The binder covers a stretch of β-strands and adjoining loops on the single-stranded DNA-binding protein from Ottowia, a surface where arginines lie among exposed aromatic rings.

The target's sequence is: MASTNMAVLTGYLGTDPEKRYFPDGTPQTTFRMGTTERWKDKNTGEPKSHTEWHNIVTQKGTAEFAATYLKKGDSVQVIGKLRTRKWTDRNGVDRYTTEIRSSDVQSLERKPADKAAPTTPPPQEEAPPEVSPDTRGFADMDDDLPF

The starting design is a 66-residue minibinder: ELKFYVDWEVERINKNTYEVSVSVYDDNGEYIFFFFYDIPVSEYSEERVEELARKYAETFLRQMLQ

The two are predicted to dock like this:
Amino acid sequence: MASTNMAVLTGYLGTDPEKRYFPDGTPQTTFRMGTTERWKDKNTGEPKSHTEWHNIVTQKGTAEFAATYLKKGDSVQVIGKLRTRKWTDRNGVDRYTTEIRSSDVQSLERKPADKAAPTTPPPQEEAPPEVSPDTRGFADMDDDLPF
Amino acid sequence: ELKFYVDWEVERINKNTYEVSVSVYDDNGEYIFFFFYDIPVSEYSEERVEELARKYAETFLRQMLQ
Repeated sequence: MASTNMAVLTGYLGTDPEKRYFPDGTPQTTFRMGTTERWKDKNTGEPKSHTEWHNIVTQKGTAEFAATYLKKGDSVQVIGKLRTRKWTDRNGVDRYTTEIRSSDVQSLERKPADKAAPTTPPPQEEAPPEVSPDTRGFADMDDDLPF
Repeated sequence: ELKFYVDWEVERINKNTYEVSVSVYDDNGEYIFFFFYDIPVSEYSEERVEELARKYAETFLRQMLQ
């Protein structure tokens, strides 16, 4: 392997994912995520922290996943590659933006111990009795999520 | 409809593929958003890349306005 370009980040979304489509229907999703370090001040003993913000871009199935299942504040792990791009701001100053072009995005949100598989089909082949009070609960999550 | 400017860079990521990175700016020169796409080496020309970058940027901008 001549070189390696890989970032693995675990942290939290700072924005909701934004999905957009290329003309051929291929999705691209972007979001920002924060990674936070915490320590104690050596002189005062007070807790200190710093959050680094990362621009995440992803495409295709990973983009559908992120846009469907993640929201601001969720815990997330991202694996991707770094790409730095130069641009010039309106004052003529060159700026550099680094993005993570992600191939893998995984939600780290905790779920109930029984994850999806409860069987709560309403016994309904027809409409639900009222507003679907329980999910399917789910029914499953995917079908019942409003989007 | 907003007027916009694109700026793009190309990197060869393997034998058959260029990766194009595109930044989109408004007519005051303020950054709006970024995207990327691949183009086969066999289809590459600067004119083709510019055409696609503008087409894709416009498509994304229209989705933002809706």

The binder's helix rests on target residues Arg20 to Pro23. Its third strand crosses the target's Phe22, Gln28, Val57 and Gln59, its first two strands face Arg83, Arg85 and Arg101, and a loop reaches Trp87 and Arg90. All structures and binding changes here are computed rather than measured.

In the binder's second strand, Ser21 hydrogen-bonds to target Arg101. How, does S21D change binding?

It boosts predicted binding, and this candidate becomes the running best. The binder shifts its position, and Asp21 forms a salt bridge with the same arginine. A negative charge probably suits this basic patch better than a neutral hydroxyl does.

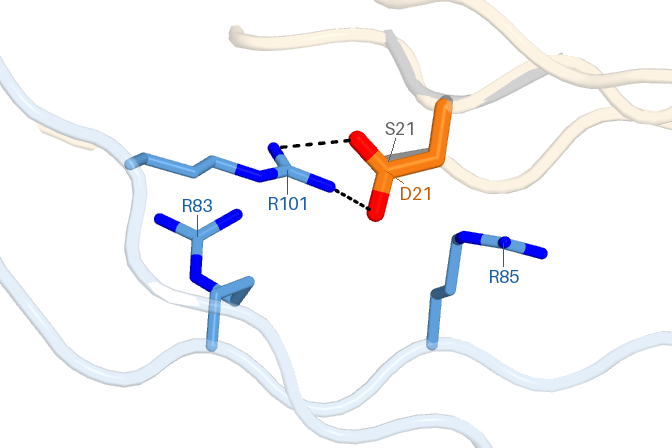
S21D is shown near target Arg83, Arg85 and Arg101, with the old side chain gray, the new one orange and target residues blue. Only one of the repeated predictions is pictured each time, with dashes for its possible hydrogen bonds; some don't hold up in repeat predictions, and the text doesn't count them.

In the binder's third strand, Phe33 has no steady partner, while Phe36 lies against target Val57, Gln59 and Arg101 and makes a backbone hydrogen bond to Gln59. The helix's Tyr56 touches target Phe22 and Pro23. Does F33N/F36A/Y56F bind more tightly or more loosely than the running best?

Far more loosely, by prediction, and it is discarded. No reliable binding arrangement emerges. Losing the central ring at position 36 is a plausible cause, though this candidate cannot separate the three substitutions.

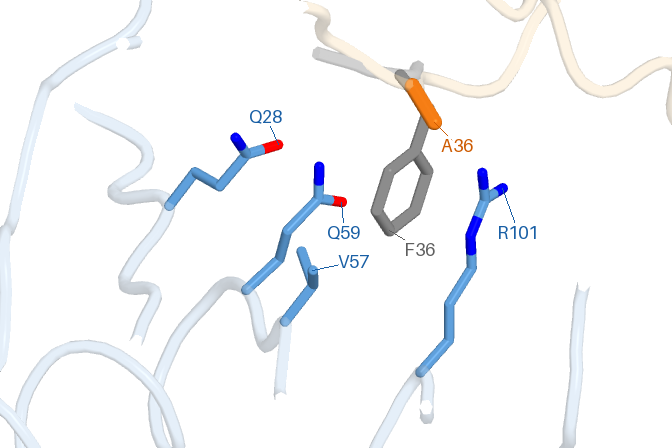
F36A is overlaid on the earlier pose, beside target Gln28, Val57, Gln59 and Arg101.

Along the binder's helix, Thr59 touches target Pro23, Phe60 covers target Arg20, Tyr21 and Phe22, and Met64 meets target Arg20. Is T59L/F60E/M64D an upgrade?

No, it is a large predicted downgrade, and the binder cannot be placed with confidence. The new acids might seem suited to an arginine, but they replace nonpolar side chains whose packing probably matters more here.

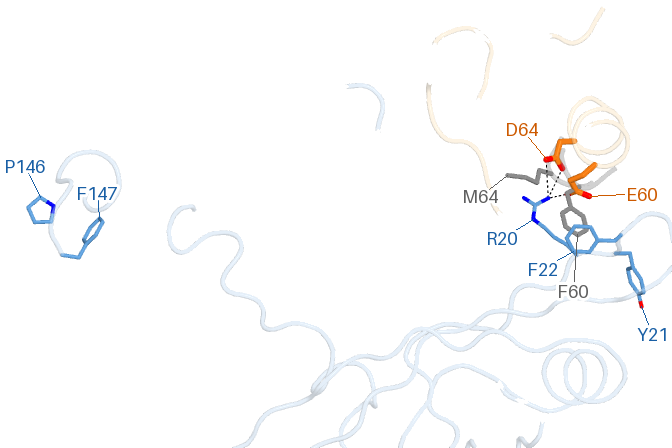
F60E and M64D appear with target Arg20, Tyr21 and Phe22.

Taken alone, T59I replaces the small polar helix residue that rests on target Pro23. Does it improve complementarity at the interface?

No, predicted binding worsens, so Thr59 stays. Ile59 still touches the proline, but the binder moves. Its Gln63 loses packing against target Arg20 and Tyr21, and its Phe36 trades a backbone hydrogen bond to target Gln59 for one to Gln28. The added bulk may nudge the helix out of place.

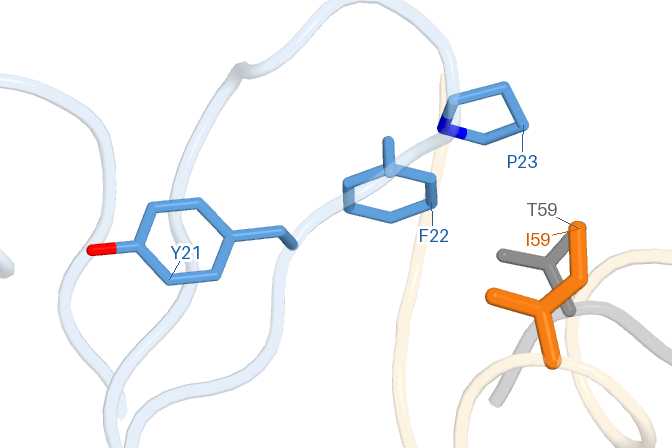
T59I is shown beside target Tyr21, Phe22 and Pro23.

Phe35, in the binder's third strand, leans on target Phe22. What does F35L do to binding?

It greatly boosts predicted binding and joins S21D in the running best. Leu35 keeps the contact, and the neighboring binder Phe36 adds a backbone hydrogen bond to target Gln28. A smaller aliphatic side chain likely lets the strand settle more snugly than a rigid ring allows.

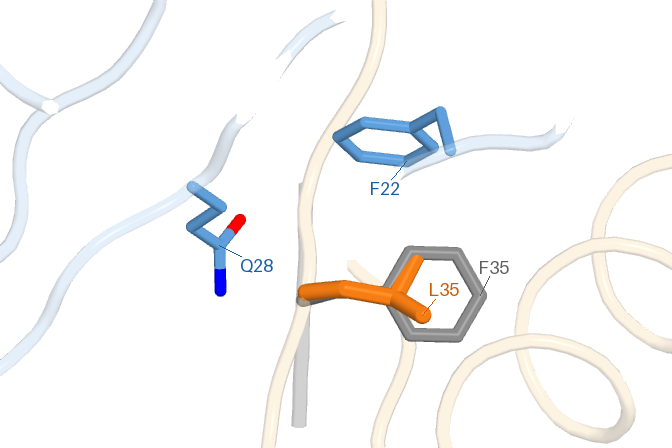
F35L is shown with target Phe22 and Gln28.

Glu19, in the binder's second strand, forms salt bridges with target Arg83 and Arg101. Binder Phe36 contacts target Gln28, Val57, Gln59 and Arg101, and binder Phe60 covers target Arg20 to Phe22 and Gln28. Would E19P/F36A/F60L hold the target more tightly or more loosely?

The prediction is much looser binding, with no dependable docked structure. Proline removes a charge and can disrupt a strand, while the other substitutions strip out two interface rings. Any of these could contribute.

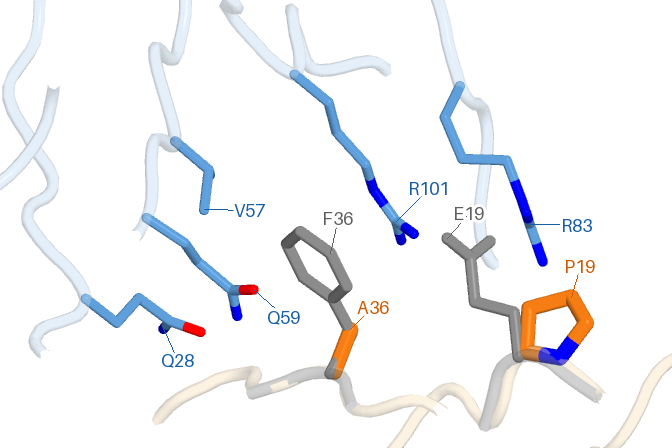
F36A and E19P are overlaid on the earlier pose, near target Val57, Gln59, Arg83 and Arg101.

The binder's loop residue Glu30 lies against target Arg90 and pairs with its charge. Is E30D an upgrade?

No, it is more of a predicted sidegrade, and Glu30 stays. Asp30 preserves both the packing and the salt bridge, and binder Glu9 picks up a contact with target Lys86. The two loops can probably accommodate either length of acid.

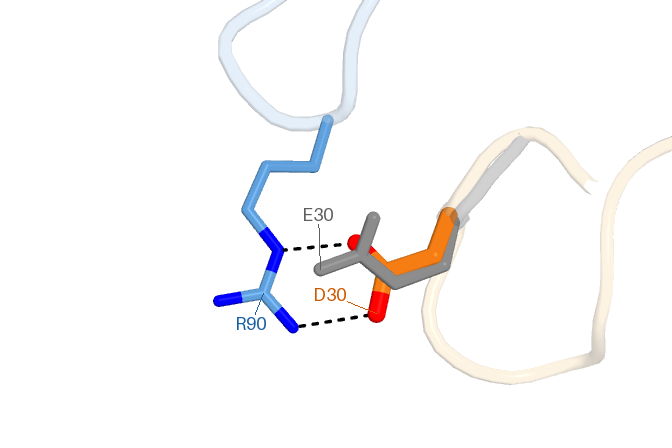
E30D is shown opposite target Arg90.

The binder's loop residue Asn28 only grazes target Arg90. In the third strand, Phe34 touches target Arg85 and Glu99, with a backbone hydrogen bond to Gln28, and Phe36 sits on target Val57, Gln59 and Arg101. Does N28Y/F34P/F36Y improve the fit?

Yes, predicted binding improves, and all three substitutions are carried forward. Tyr28 rests against target Arg90. Pro34 keeps the backbone bond and touches target Val57 and Glu99. Tyr36 retains the old ring's contacts and adds a hydrogen bond to target Arg85.

The polar network also rearranges. Binder Glu9 takes over target Arg83 from binder Glu11 and Glu19, binder Asp21 turns from target Arg101 to Arg85, and binder Ser23 hydrogen-bonds to that same Arg85. The extra packing and hydrogen bonding may both help, but no single substitution can be credited.

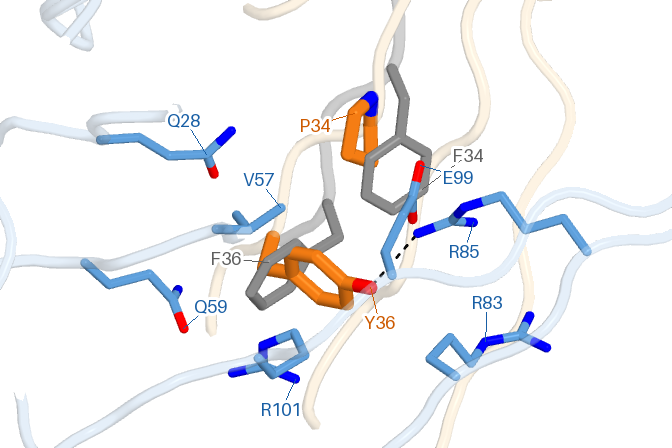
F36Y and F34P appear among target Gln28, Val57, Gln59, Arg85, Glu99 and Arg101.

Tyr5, in the binder's first strand, makes no lasting contact with the target. How does Y5K change binding?

It leaves predicted binding about as it is and is not adopted. Lys5 finds no steady partner either, which probably explains why a new charge matters so little.

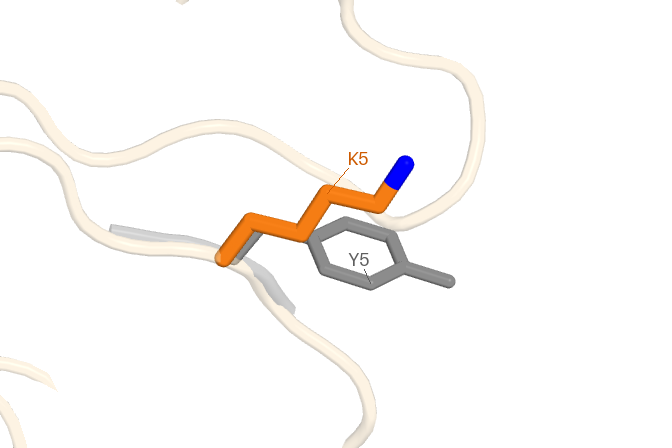
Y5K is shown with no target residue near enough to draw.

In the binder's second strand, Glu19 now pairs only with target Arg101. Does the E19D candidate bind more tightly or more loosely?

Neither; it is predicted to bind about as well, so Glu19 remains. Asp19 keeps the salt bridge, while binder Glu30 touches target Arg90 and eases away from the like charge of target Asp89. Either acid seems able to reach the long, flexible arginine.

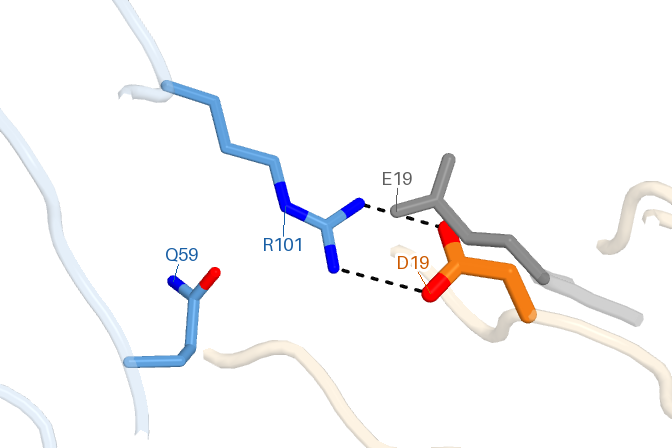
E19D is shown with target Gln59 and Arg101.

Tyr28, in the binder's loop, lies against target Arg90. Is Y28F an upgrade?

No, the prediction makes it a sidegrade, and the running best stands. Phe28 meets the same arginine, and binder Glu30 again moves off target Asp89. The hydroxyl at position 28 appears to add little.

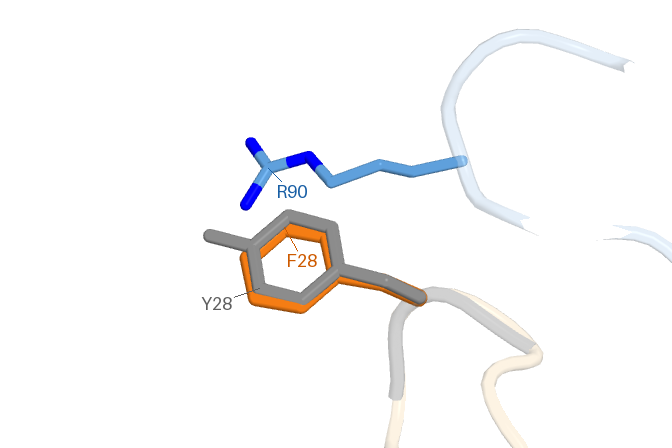
Y28F is shown next to target Arg90.

On the binder's helix, Tyr56 covers target Phe22 and Pro23. Does Y56F by itself improve complementarity?

No, modelled binding is essentially unchanged, and Tyr56 is retained. Phe56 keeps both contacts, suggesting that the ring does the work. The earlier loss with F33N/F36A/Y56F therefore probably came from one or both of its other substitutions.

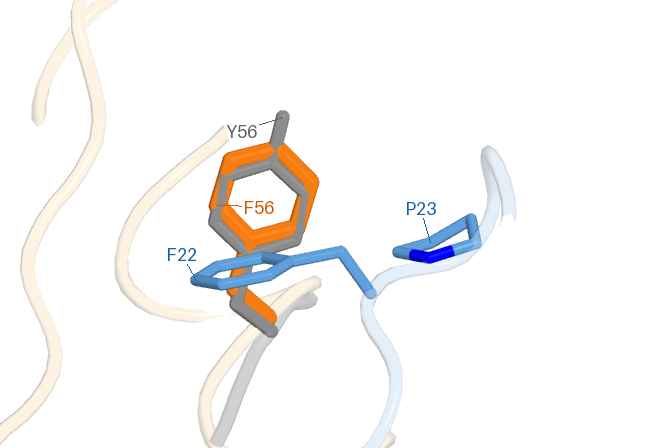
Y56F is shown against target Phe22 and Pro23.

In the binder's second strand, Val22 brushes target Arg85 and Ser23 hydrogen-bonds to it. Binder Tyr36 also bonds to that arginine while lying on target Val57, Gln59 and Arg101. What does V22E/S23L/Y36R do to binding?

It severely erodes predicted binding, leaving no trustworthy bound arrangement. Leu23 cannot supply the serine's hydrogen bond, and Arg36 brings a positive charge toward the target's arginines. Both are plausible causes, though a part for Glu22 cannot be excluded.

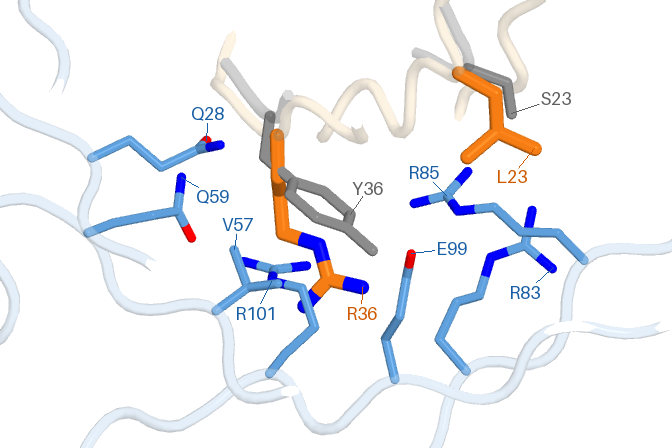
Y36R and S23L are overlaid on the earlier pose, near target Val57, Gln59, Arg85 and Arg101.

The binder's first-strand Glu9 pairs with target Arg83. Its loop residue Tyr31 hydrogen-bonds to target Arg85 and Glu99 and also touches Trp87 and Thr97, while its Pro34 meets target Val57 and Glu99. Is E9Q/Y31W/P34L a tighter or a looser binder than the running best?

It is predicted to be looser and is set aside. Gln9 loses the salt bridge and only skims target Lys86. Trp31 keeps just the contact with target Trp87, and Leu34 lies against target Arg85 and Glu99 with its backbone bond intact. Binder Tyr28 also leaves target Arg90. New salt bridges from binder Glu11 and Asp21 apparently do not make up for these losses, though the blame cannot be divided.

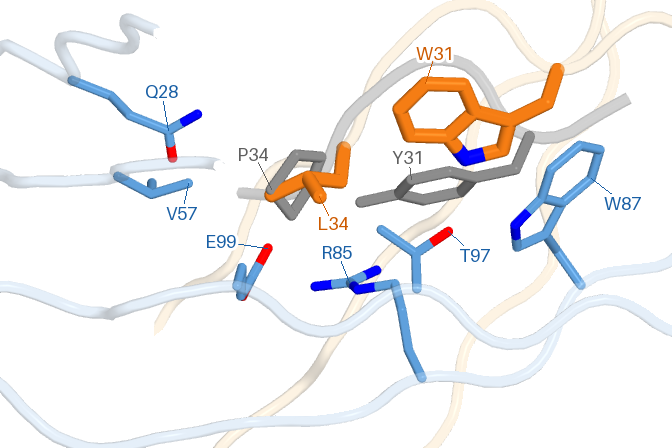
P34L and Y31W appear with target Gln28, Val57, Arg85, Trp87, Thr97 and Glu99.

Binder Glu30 now touches target Trp87 and the like-charged Asp89. Binder Leu35 and Thr59 rest on target Phe22 and Pro23, respectively. Is E30D/L35I/T59V an upgrade?

No, it is a computed sidegrade and is not kept. Ile35 and Val59 preserve the old contacts, and valine's similarity in size to threonine may be why it is tolerated. Asp30 gains a salt bridge to target Arg90 and a hydrogen bond to its backbone. Binder Asp26 also pairs with that arginine, and binder Ile32 and Pro34 meet target Phe138. The contacts do not explain why these additions bring no gain.

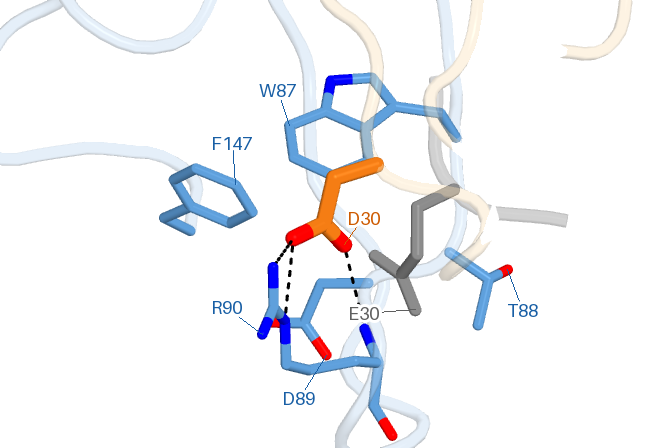
E30D is shown near target Trp87, Thr88, Asp89 and Arg90.

From the binder's helix, Phe60 reaches target Arg20, Tyr21, Phe22 and Gln28. Does F60A make the surfaces more complementary?

No, predicted binding worsens sharply. Ala60 scarcely reaches target Arg20, and binder Gln63 loses its packing against target Tyr21. A new hydrogen bond from binder Tyr56 to target Asp24 does not compensate. A methyl group probably leaves most of the ring's space empty, which also fits the poor predictions for the candidates containing F60E and F60L.

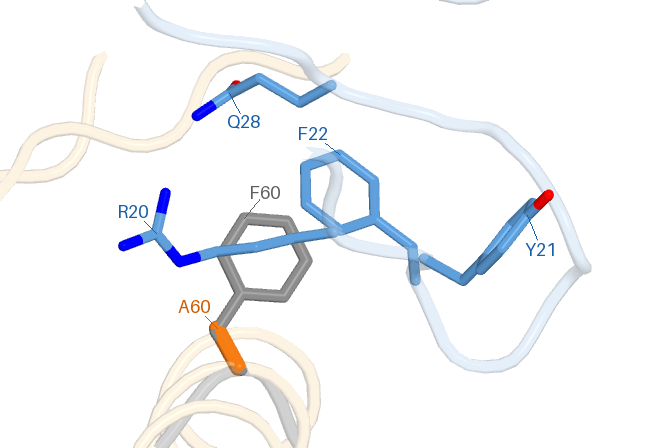
F60A is shown with target Arg20, Tyr21, Phe22 and Gln28.

One helical turn away, binder Tyr56 lies over target Phe22 and Pro23. How does Y56V change binding?

It strongly erodes predicted binding and is rejected. Val56 still touches both residues and binder Tyr37 gains a contact with target Phe22, but binder Asp38 loses its salt bridge to target Lys60. Since phenylalanine is tolerated here, the likely need is a broad ring that the short, branched valine cannot replace.

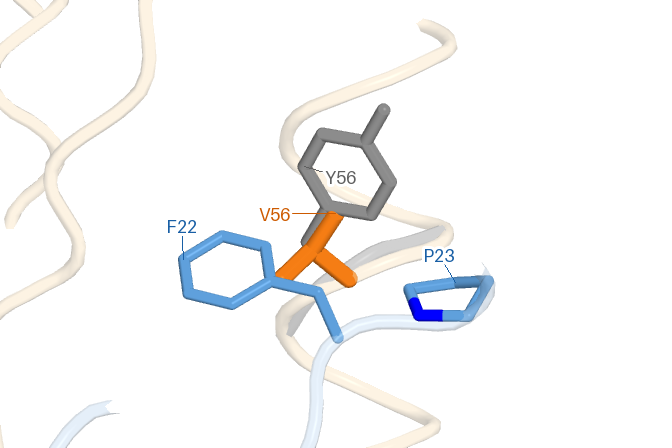
Y56V is shown beside target Phe22 and Pro23.

The best design overall carries S21D/N28Y/F34P/F35L/F36Y. It is predicted to bind far better than the starting design, with a confidently modelled interface.

Its sequence is: ELKFYVDWEVERINKNTYEVDVSVYDDYGEYIFPLYYDIPVSEYSEERVEELARKYAETFLRQMLQ

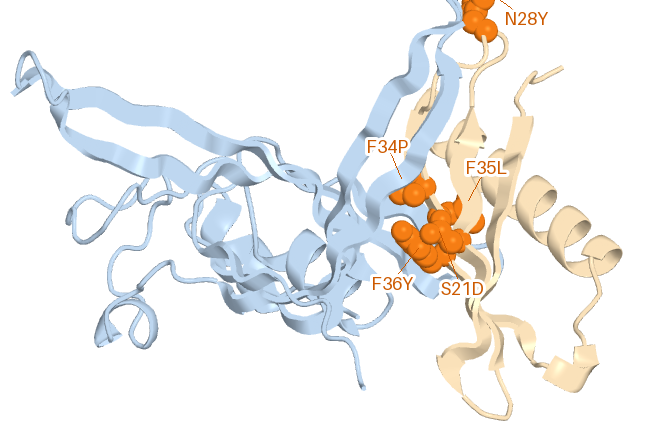
The whole final complex is shown with the target pale blue, the binder pale orange and the side chains that differ from the start as orange spheres.

Against this target, the predictions favor aromatic rings on the binder's helix to cover target Arg20 to Pro23: phenylalanine at position 60, and tyrosine or phenylalanine at 56. On the third strand, they favor an aliphatic residue such as leucine at 35 against target Phe22, along with backbone hydrogen bonds to target Gln28 and Gln59. A ring at binder position 36 also appears important, although it is only ever changed alongside other residues.

Around that core, the predictions favor acids and hydroxyls facing target Arg83, Arg85 and Arg101, supplied by binder Glu9, Glu19, Asp21, Ser23, Tyr31 and Tyr36. Either acid serves at binder positions 19 and 30, and either tyrosine or phenylalanine at 28. The predictions disfavor shrinking the helix's rings or enlarging position 59 to isoleucine. Less certainly, because the evidence comes from combined substitutions, they also disfavor putting acids on the helix's packing face, removing the arginines' polar partners, and pointing a positive charge into their midst.